The target is 4-hydroxybenzoyl-CoA thioesterase from Alphaproteobacteria.

Target sequence: MAHLMTVDVTFGDCDPAGIVFYPNIFRWMDAGFQKLLRPLGGHQKLCRDLDSLGLGLADAQAQFRSTIRDGDLLELHVSVEKWSARSVTLAYEGRVGERLAFEGREVRCLFIRGKDGIVAGDMNAFRERLEKAE

Starting minibinder, 64 residues: MEVELIFRRGFQTIRNTFDLDKGFFSSFSDLLRKTEREKEFFRDFMGRFSDDEVEVEIIFRRKN

Predicted structure:
């Protein structure tokens, strides 16, 4: 099921012309993901429990369809699109009223310290915890 | 026409695609200025999973 997060856009989110500084959209997508982790104790606790450096980004992308402006109410829908053995894909949709403003997607991994650097760990424990909390 | 801004560091990639006729950028100079600000933002946002610098690629493409 999709989760909804709303953002009251203010001038501080915008460039001088009142158009959202679009990397803030990535900040908001991240916030939406982090809110999914609250029933699990939040990002830091979950990563300690799973012996992980973080549930971080391997890939993120956004297609921006229309501008978001000072004063808009943004509705951000967050959902899990799919699981793999070593990643999760999240889908995002941002709307201002009926207008589609952006579509986003993230691939996140449970990053762990491996022998030769940081690697993507097994997602099963995270998946089981998240599915039980739903 | 679309523009794609790609930010890379190590194994991490962030890609942003815009229709140029939707008012995201007032000029090419505006696009370049915003891209530099965004590079700085994404350097922090991507986390410290690599010592590499953030690299930026700008791609212009015709829509279908």
């Amino acid at each position: 099921m999709a989760h909804l997060m709303t953002v009251d856009v203010t001038f501080g989110d915008c460039d001088p012309a009142g158009i959202v500084f679009y990397p803030n959209i990535f900040r908001w997508m991240d916030a939406g993901f982090q809110k999914l982790l609250r029933p699990l104790g939040g990002h830091q606790k979950l990563c300690r429990d799973l012996d992980s450096l973080g549930l971080g980004l391997a890939d993120a992308q956004a297609q921006f369809r229309s501008t978001i402006r000072d004063g808009d109410l943004l509705e951000l829908h967050v959902s899990v699109e799919k699981w793999s053995a070593r990643s999760v894909t999240l889908a995002y949709e941002g709307r201002v009223g009926e207008r589609l403003a952006f579509e986003g997607r993230e691939v996140r991994c449970l990053f762990i310290r491996g022998k030769d650097g940081i690697v993507a760990g097994d997602m099963n424990a995270f998946r089981e915890r998240l599915e039980k909390a739903e | 026409m679309e523009v794609e801004l790609i930010f890379r560091r190590g194994f991490q990639t962030i890609r942003n695609t815009f229709d140029l006729d939707k008012g995201f950028f007032s000029s090419f100079s505006d696009l370049l200025r915003k891209t530099e600000r965004e590079k700085e933002f994404f350097r922090d946002f991507m986390g410290r999973f690599s010592d590499d610098e953030v690299e930026v690629e700008i791609i212009f493409r015709r829509k279908n």

All structures and binding outcomes described here are computer predictions, and none was measured.

## Variant 1: Q12F

Q12F, in the binder's second strand, was predicted to bind worse than the starting design, which remained the template for further replacements. Gln12 had hydrogen-bonded to the backbone of target Leu57. Phenylalanine lay against target Leu57, Ala58 and Asp59, but its ring cannot form that bond, and binder Thr13 also lost its backbone pairing with target Ala58. The added packing apparently did not make up for these losses.

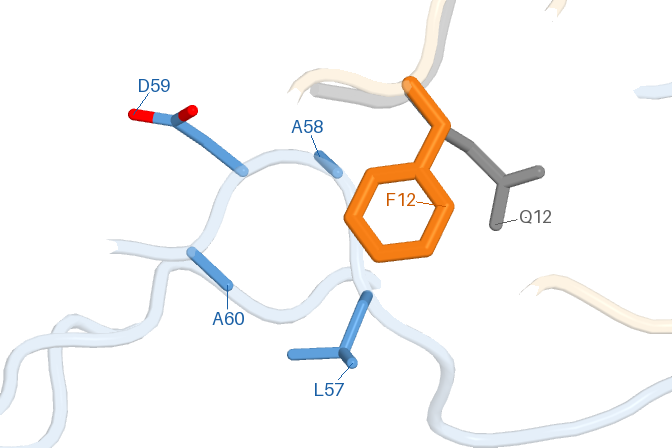
Q12F, with the old side chain in gray, the new one in orange and target Leu57, Ala58, Asp59 and Ala60 in blue. Only one of the repeated predictions is pictured each time, with dashes for its possible hydrogen bonds; the text counts only contacts that most of the models share.

## Variant 2: F42A

With F42A in the binder's helix, the modelled interface was essentially unchanged, and the template was kept. Phe42 had rested on target Pro23 and Phe26, whereas alanine made no lasting contact. New packing elsewhere, including binder Phe25 on target Tyr22, may have compensated.

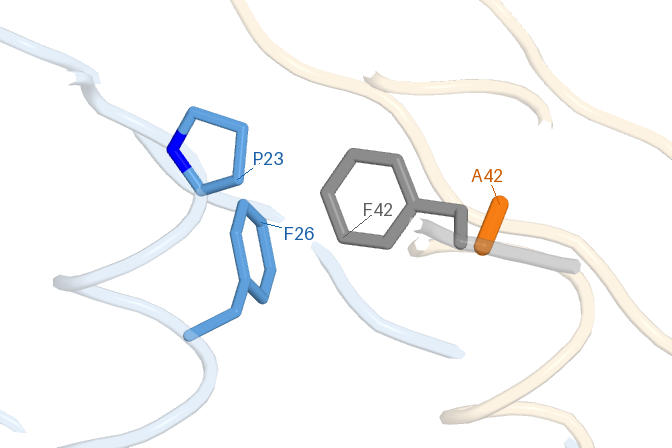
F42A beside target Pro23 and Phe26.

## Variant 3: E38K

The modelled interface deteriorated with E38K, a charge reversal in the helix, and it was not adopted. Lysine still reached target Phe21 and Pro23 but lost the packing and hydrogen bond that glutamate had made with target Tyr22, which plausibly explains the decline.

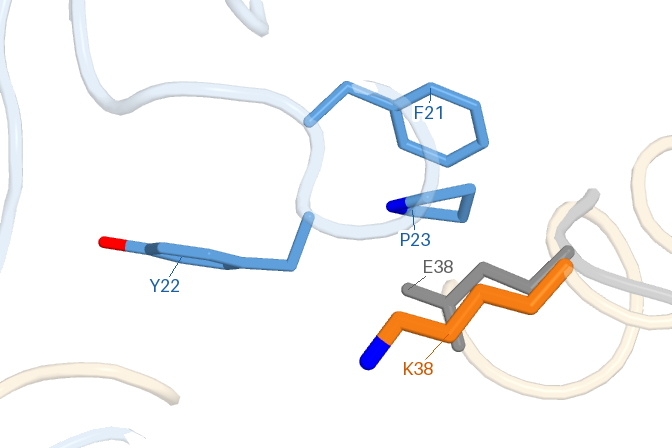
E38K with target Phe21, Tyr22 and Pro23.

## Variant 4: N16L

N16L, in the second strand, was predicted to bind far better and became the template. Leucine touched the same target residues as asparagine had: Tyr22, Phe26 and Phe64. A polar amide is costly to bury without hydrogen-bond partners, so a nonpolar side chain probably suited this aromatic patch better. Target Tyr22 also gained a hydrogen bond from the backbone of binder Phe24 and packing from binder Phe25.

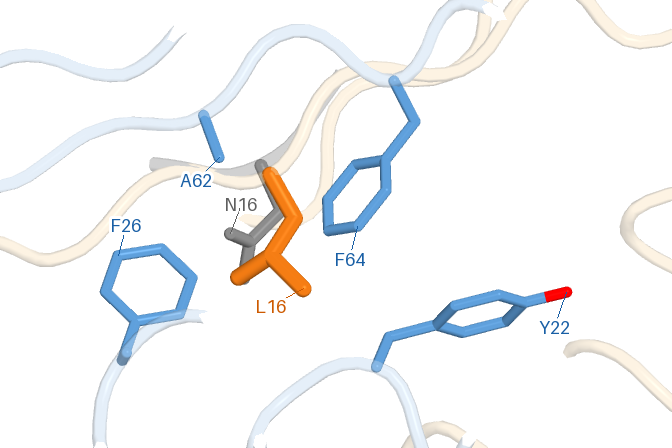
N16L among target Tyr22, Phe26, Ala62 and Phe64.

## Variant 5: F24Q

The loop replacement F24Q made the modelled interface deteriorate sharply and was discarded. Phe24 had lain against target Tyr22 and the stretch from Phe64 to Thr67. Glutamine only grazed target Ile19, Val20, Tyr22 and Thr67, suggesting that a flexible polar side chain could not fill the place of the broad ring.

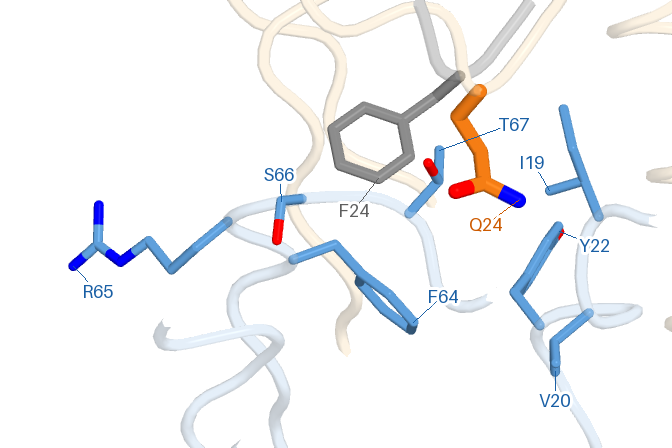
F24Q with target Ile19, Val20, Tyr22 and Phe64 to Thr67.

## Variant 6: Q12R+D19K+F45I

Q12R+D19K+F45I, spanning the second strand and the helix, was predicted to bind far worse, so the template stood. Arg12 preserved the hydrogen bond to target Leu57, but Lys19 brought a positive charge near target Arg65. Ile45 kept contact with target Phe26 while losing the ring's reach to target Asp30 and Leu57. Repulsion and reduced packing could both have contributed, but their effects cannot be separated here.

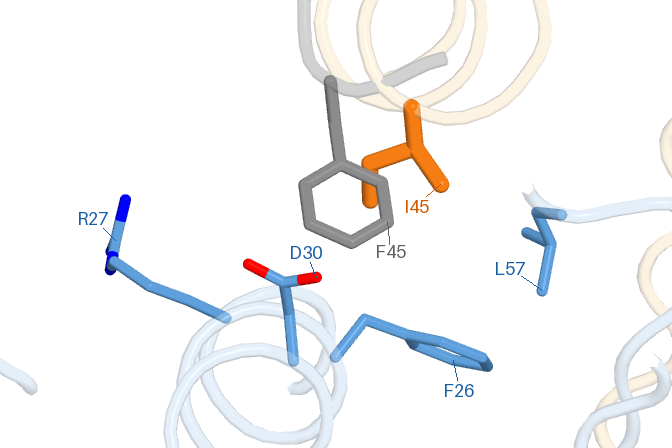
F45I with target Phe26, Arg27, Asp30 and Leu57.

## Variant 7: E38A

E38A improved the modelled interface and joined N16L in the template. In the preceding template, the helix residue Glu38 had touched target Phe21 and Pro23 but no longer hydrogen-bonded to target Tyr22. Alanine sat against Tyr22, as did binder Leu5. Considered alongside E38K, this suggests that the largely nonpolar surface accommodates a small neutral side chain more easily than a long charged one.

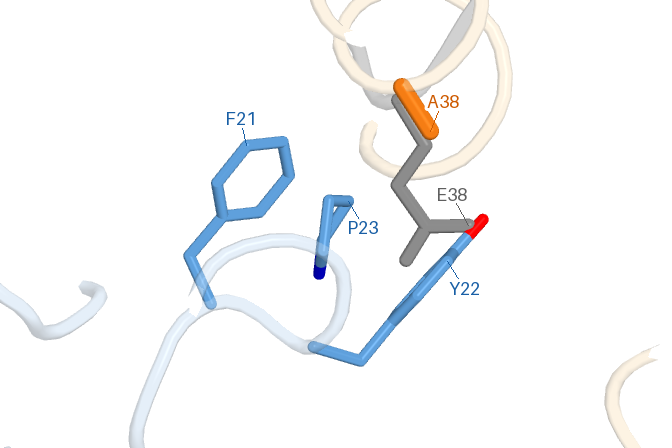
E38A beside target Phe21, Tyr22 and Pro23.

## Variant 8: T13A+R15W+G23L

Predicted binding was worse with T13A+R15W+G23L, and none of these was kept. In the second strand, Ala13 retained backbone pairing with target Ala60 but lost it with Ala58, while Trp15 stayed paired with target Ala60 and Ala62. In the loop, Leu23 only brushed the target, as glycine had. Threonine favors strands more than alanine does, so fraying is one possible cause, though no replacement can be singled out.

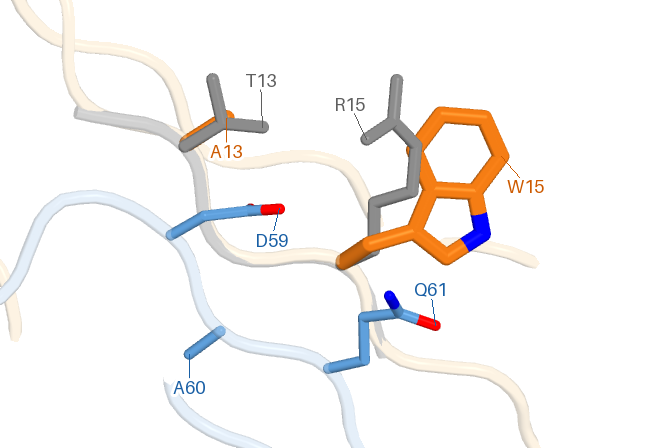
R15W and T13A with target Asp59, Ala60 and Gln61.

## Variant 9: F11W+R15F+F18Y

With F11W+R15F+F18Y, in the second strand and the loop before it, the modelled interface deteriorated greatly and the template was retained. Trp11 still touched target Phe111 and added Ala58. Phe15 kept its backbone pairing and leaned on target Gln61, and Tyr18 stayed against target Tyr22 and Phe64. These contacts do not explain the decline.

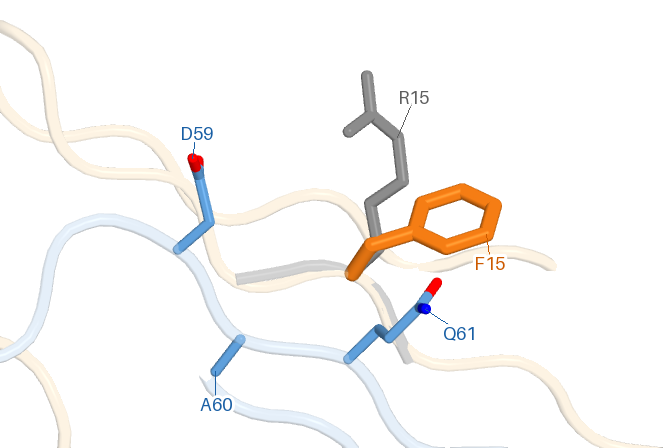
R15F with target Asp59, Ala60 and Gln61.

## Variant 10: L5I

L5I, in the first strand, left predicted binding about the same and was not carried forward. Isoleucine, which branches closer to the backbone, only skimmed target Tyr22 where leucine had packed against it. Binder Ala38 gained contact with target Pro23, perhaps offsetting the loss.

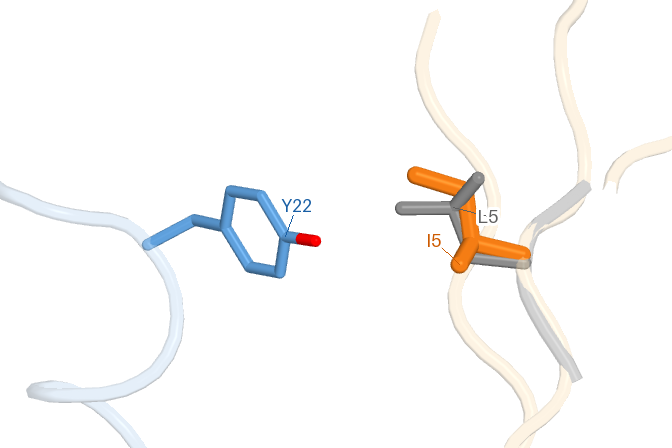
L5I next to target Tyr22.

## Variant 11: F7E+F11M+F24E

The variant F7E+F11M+F24E was predicted to bind far worse and was dropped. No reliable bound arrangement emerged, so its contacts cannot be described. In the template, Phe7 in the first strand had lightly touched target Tyr22, while the loop residues Phe11 and Phe24 had covered target Phe111 and Phe64 to Thr67, respectively. Given F24Q, losing the ring at position 24 is a likely contributor.

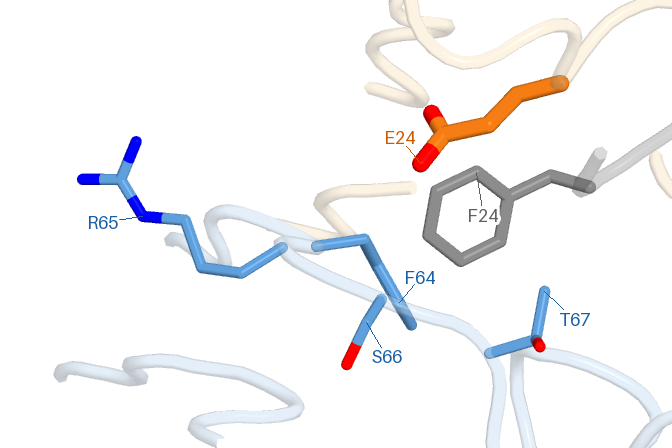
F24E, with the variant laid onto the template's pose, beside target Phe64, Arg65, Ser66 and Thr67.

## Variant 12: S27D

The modelled interface held steady with the loop replacement S27D, which was not adopted. Neither serine nor aspartate made a persistent target contact. A salt bridge appeared between binder Arg15 and target Asp59, without evident overall benefit.

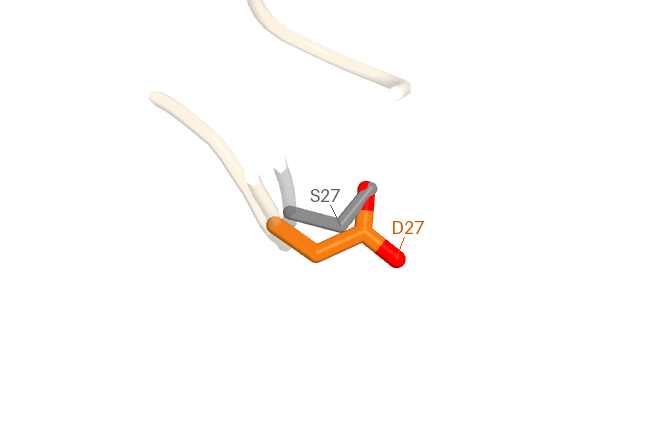
S27D, with no target residue near enough to be drawn.

## Variant 13: E36K

E36K made no appreciable difference to predicted binding, and the template stayed as it was. Neither residue at this helix position engaged the target. That probably explains why the same charge reversal that was costly at position 38 was tolerated here.

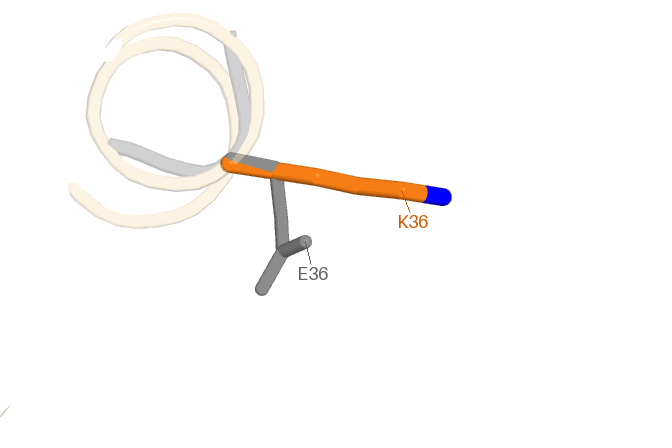
E36K, with no target residue within drawing distance.

## Variant 14: R9K+L16A+F49Y

R9K+L16A+F49Y was predicted to bind better and became the template, with E38A retained. Lys9 in the first strand, like arginine before it, had no stable target contact. Ala16 still touched target Tyr22, Phe26 and Phe64, suggesting that nonpolar character mattered more there than leucine's bulk. In the loop after the helix, Tyr49 kept phenylalanine's contacts with target Gly56, Phe111 and Ile118 and added Leu53.

Binder Phe7, Arg15 and Phe41 also gained packing on target Tyr22, Gln61 and Arg27, respectively. The improvement belongs to the combination, since none of these replacements was tried alone.

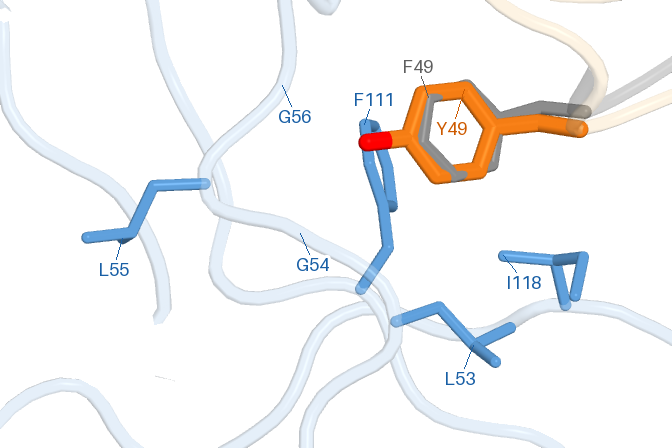
F49Y among target Leu53 to Gly56, Phe111 and Ile118.

## Variant 15: F25H

Predicted binding stayed level with the loop replacement F25H, which was not kept. Histidine lost phenylalanine's contact with target Tyr22, and binder Phe7 also stopped packing there. These contacts seem dispensable, perhaps because other binder residues already surrounded that tyrosine.

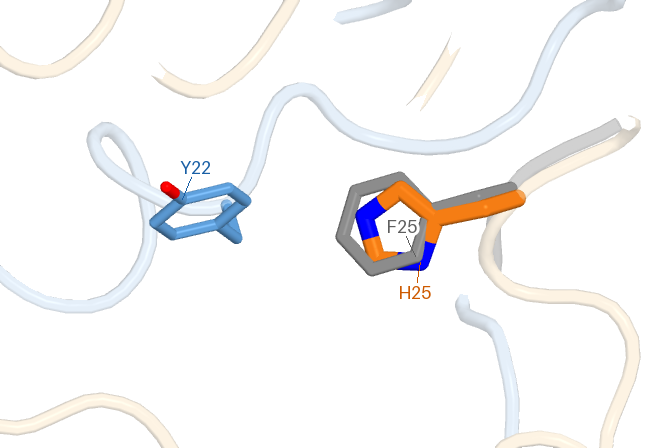
F25H near target Tyr22.

## Variant 16: F45L

F45L, in the helix, left the modelled interface much as it was, and Phe45 stayed in the template. Leucine lost contact with target Arg27 but still reached target Phe26, Asp30 and Leu57. An aromatic ring therefore appears unnecessary here. Isoleucine had reached only Phe26, although other replacements accompanied it.

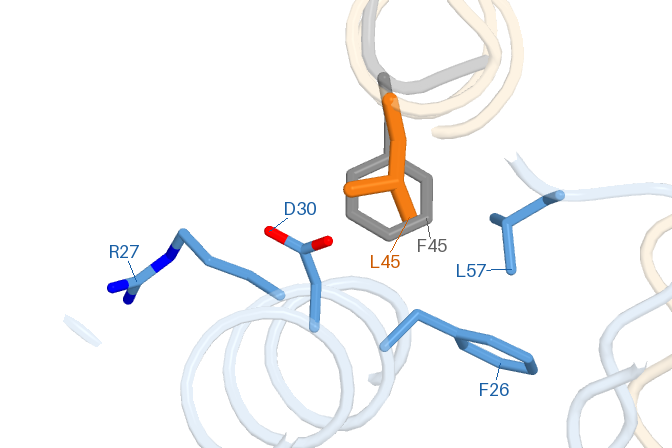
F45L with target Phe26, Arg27, Asp30 and Leu57.

## Variant 17: R15W

On its own, R15W was predicted to bind far worse and was rejected. In this template, Arg15 had formed a salt bridge with target Asp59, a hydrogen bond with Gln61 and backbone pairing with Ala60 and Ala62. With tryptophan, the binder took up a different position, and residue 15 had no sustained target contact.

Arginine's long, charged side chain probably suits this polar spot better than a bulky ring. Both earlier variants with an aromatic residue here also deteriorated, though they kept that residue's backbone pairing and carried other replacements.

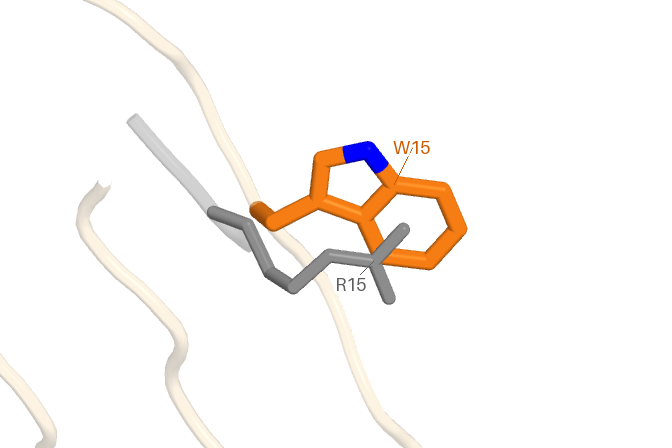
R15W, with the old binder laid onto the new pose and no target residue close enough to be drawn.

## Variant 18: E2A+L5D+F11L

The modelled interface deteriorated markedly with E2A+L5D+F11L, which was not adopted. In the first strand, Ala2 lost a glancing contact with target Gln63, and Asp5 gave up leucine's packing on target Tyr22. The loop residue Leu11 left target Phe111 and Ile118 and paired with the backbone of target Leu57. Binder Thr13 lost its pairing with target Ala58 and Ala60, while binder Asp19 paired with target Phe64. The second strand seems to have slipped along the target, though which replacement caused this is unclear.

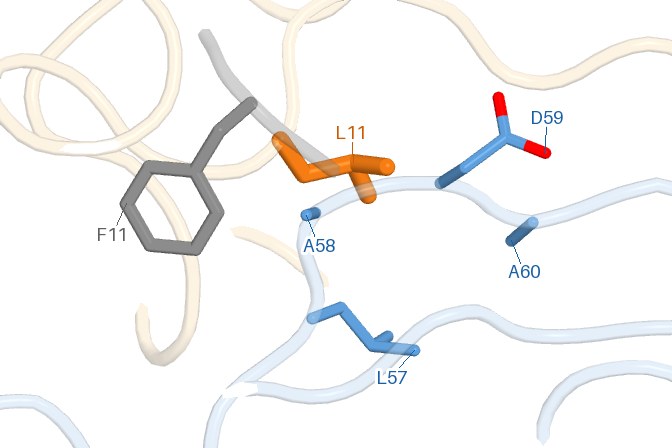
F11L, with the old binder laid onto the new pose, beside target Leu57 to Ala60.

## The resulting design

Variant 14 was the best overall, differing from the start by R9K+N16A+E38A+F49Y. It was predicted to bind far better than the starting design, and its interface was modelled with confidence.

Final sequence: MEVELIFRKGFQTIRATFDLDKGFFSSFSDLLRKTERAKEFFRDFMGRYSDDEVEVEIIFRRKN

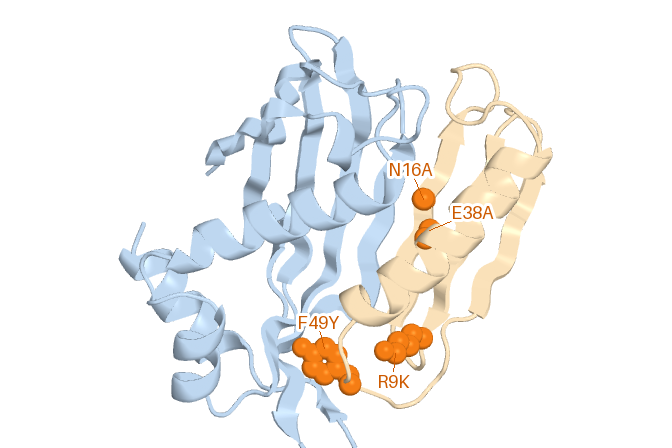
The final complex, with the target in pale blue, the binder in pale orange and the side chains that differ from the start as orange spheres.

## What this target wants from a binder

The predictions favor a binder strand paired along the target's strand, with binder Thr13, Arg15 and Thr17 making backbone hydrogen bonds to target Ala58, Ala60, Ala62 and Phe64. Along it, they favor a hydrogen-bonding side chain such as glutamine at position 12 and arginine at 15, beside target Asp59 and Gln61. Binder position 16 does best with a nonpolar residue, leucine or alanine, against target Tyr22, Phe26 and Phe64, a patch that binder Ile14 and Phe18 also cover.

Around that strand, the predictions favor phenylalanine at binder position 24 against target Phe64 to Thr67, a small neutral residue at 38 beside target Tyr22, and phenylalanine or leucine at 45 reaching target Phe26 and Leu57. The best design also placed Phe11 and Tyr49 against target Phe111 and Ile118, although neither position was tested alone. Binder positions 5, 25, 27, 36 and 42 each tolerated the replacement tried singly there.

The predictions argue against aromatic rings at binder positions 12 and 15, polar side chains at 16 and 24, and long charged ones at 38. More tentatively, because the evidence comes from combined replacements, they disfavor a positive charge at 19 near target Arg65 and an acidic residue at 5 near target Tyr22.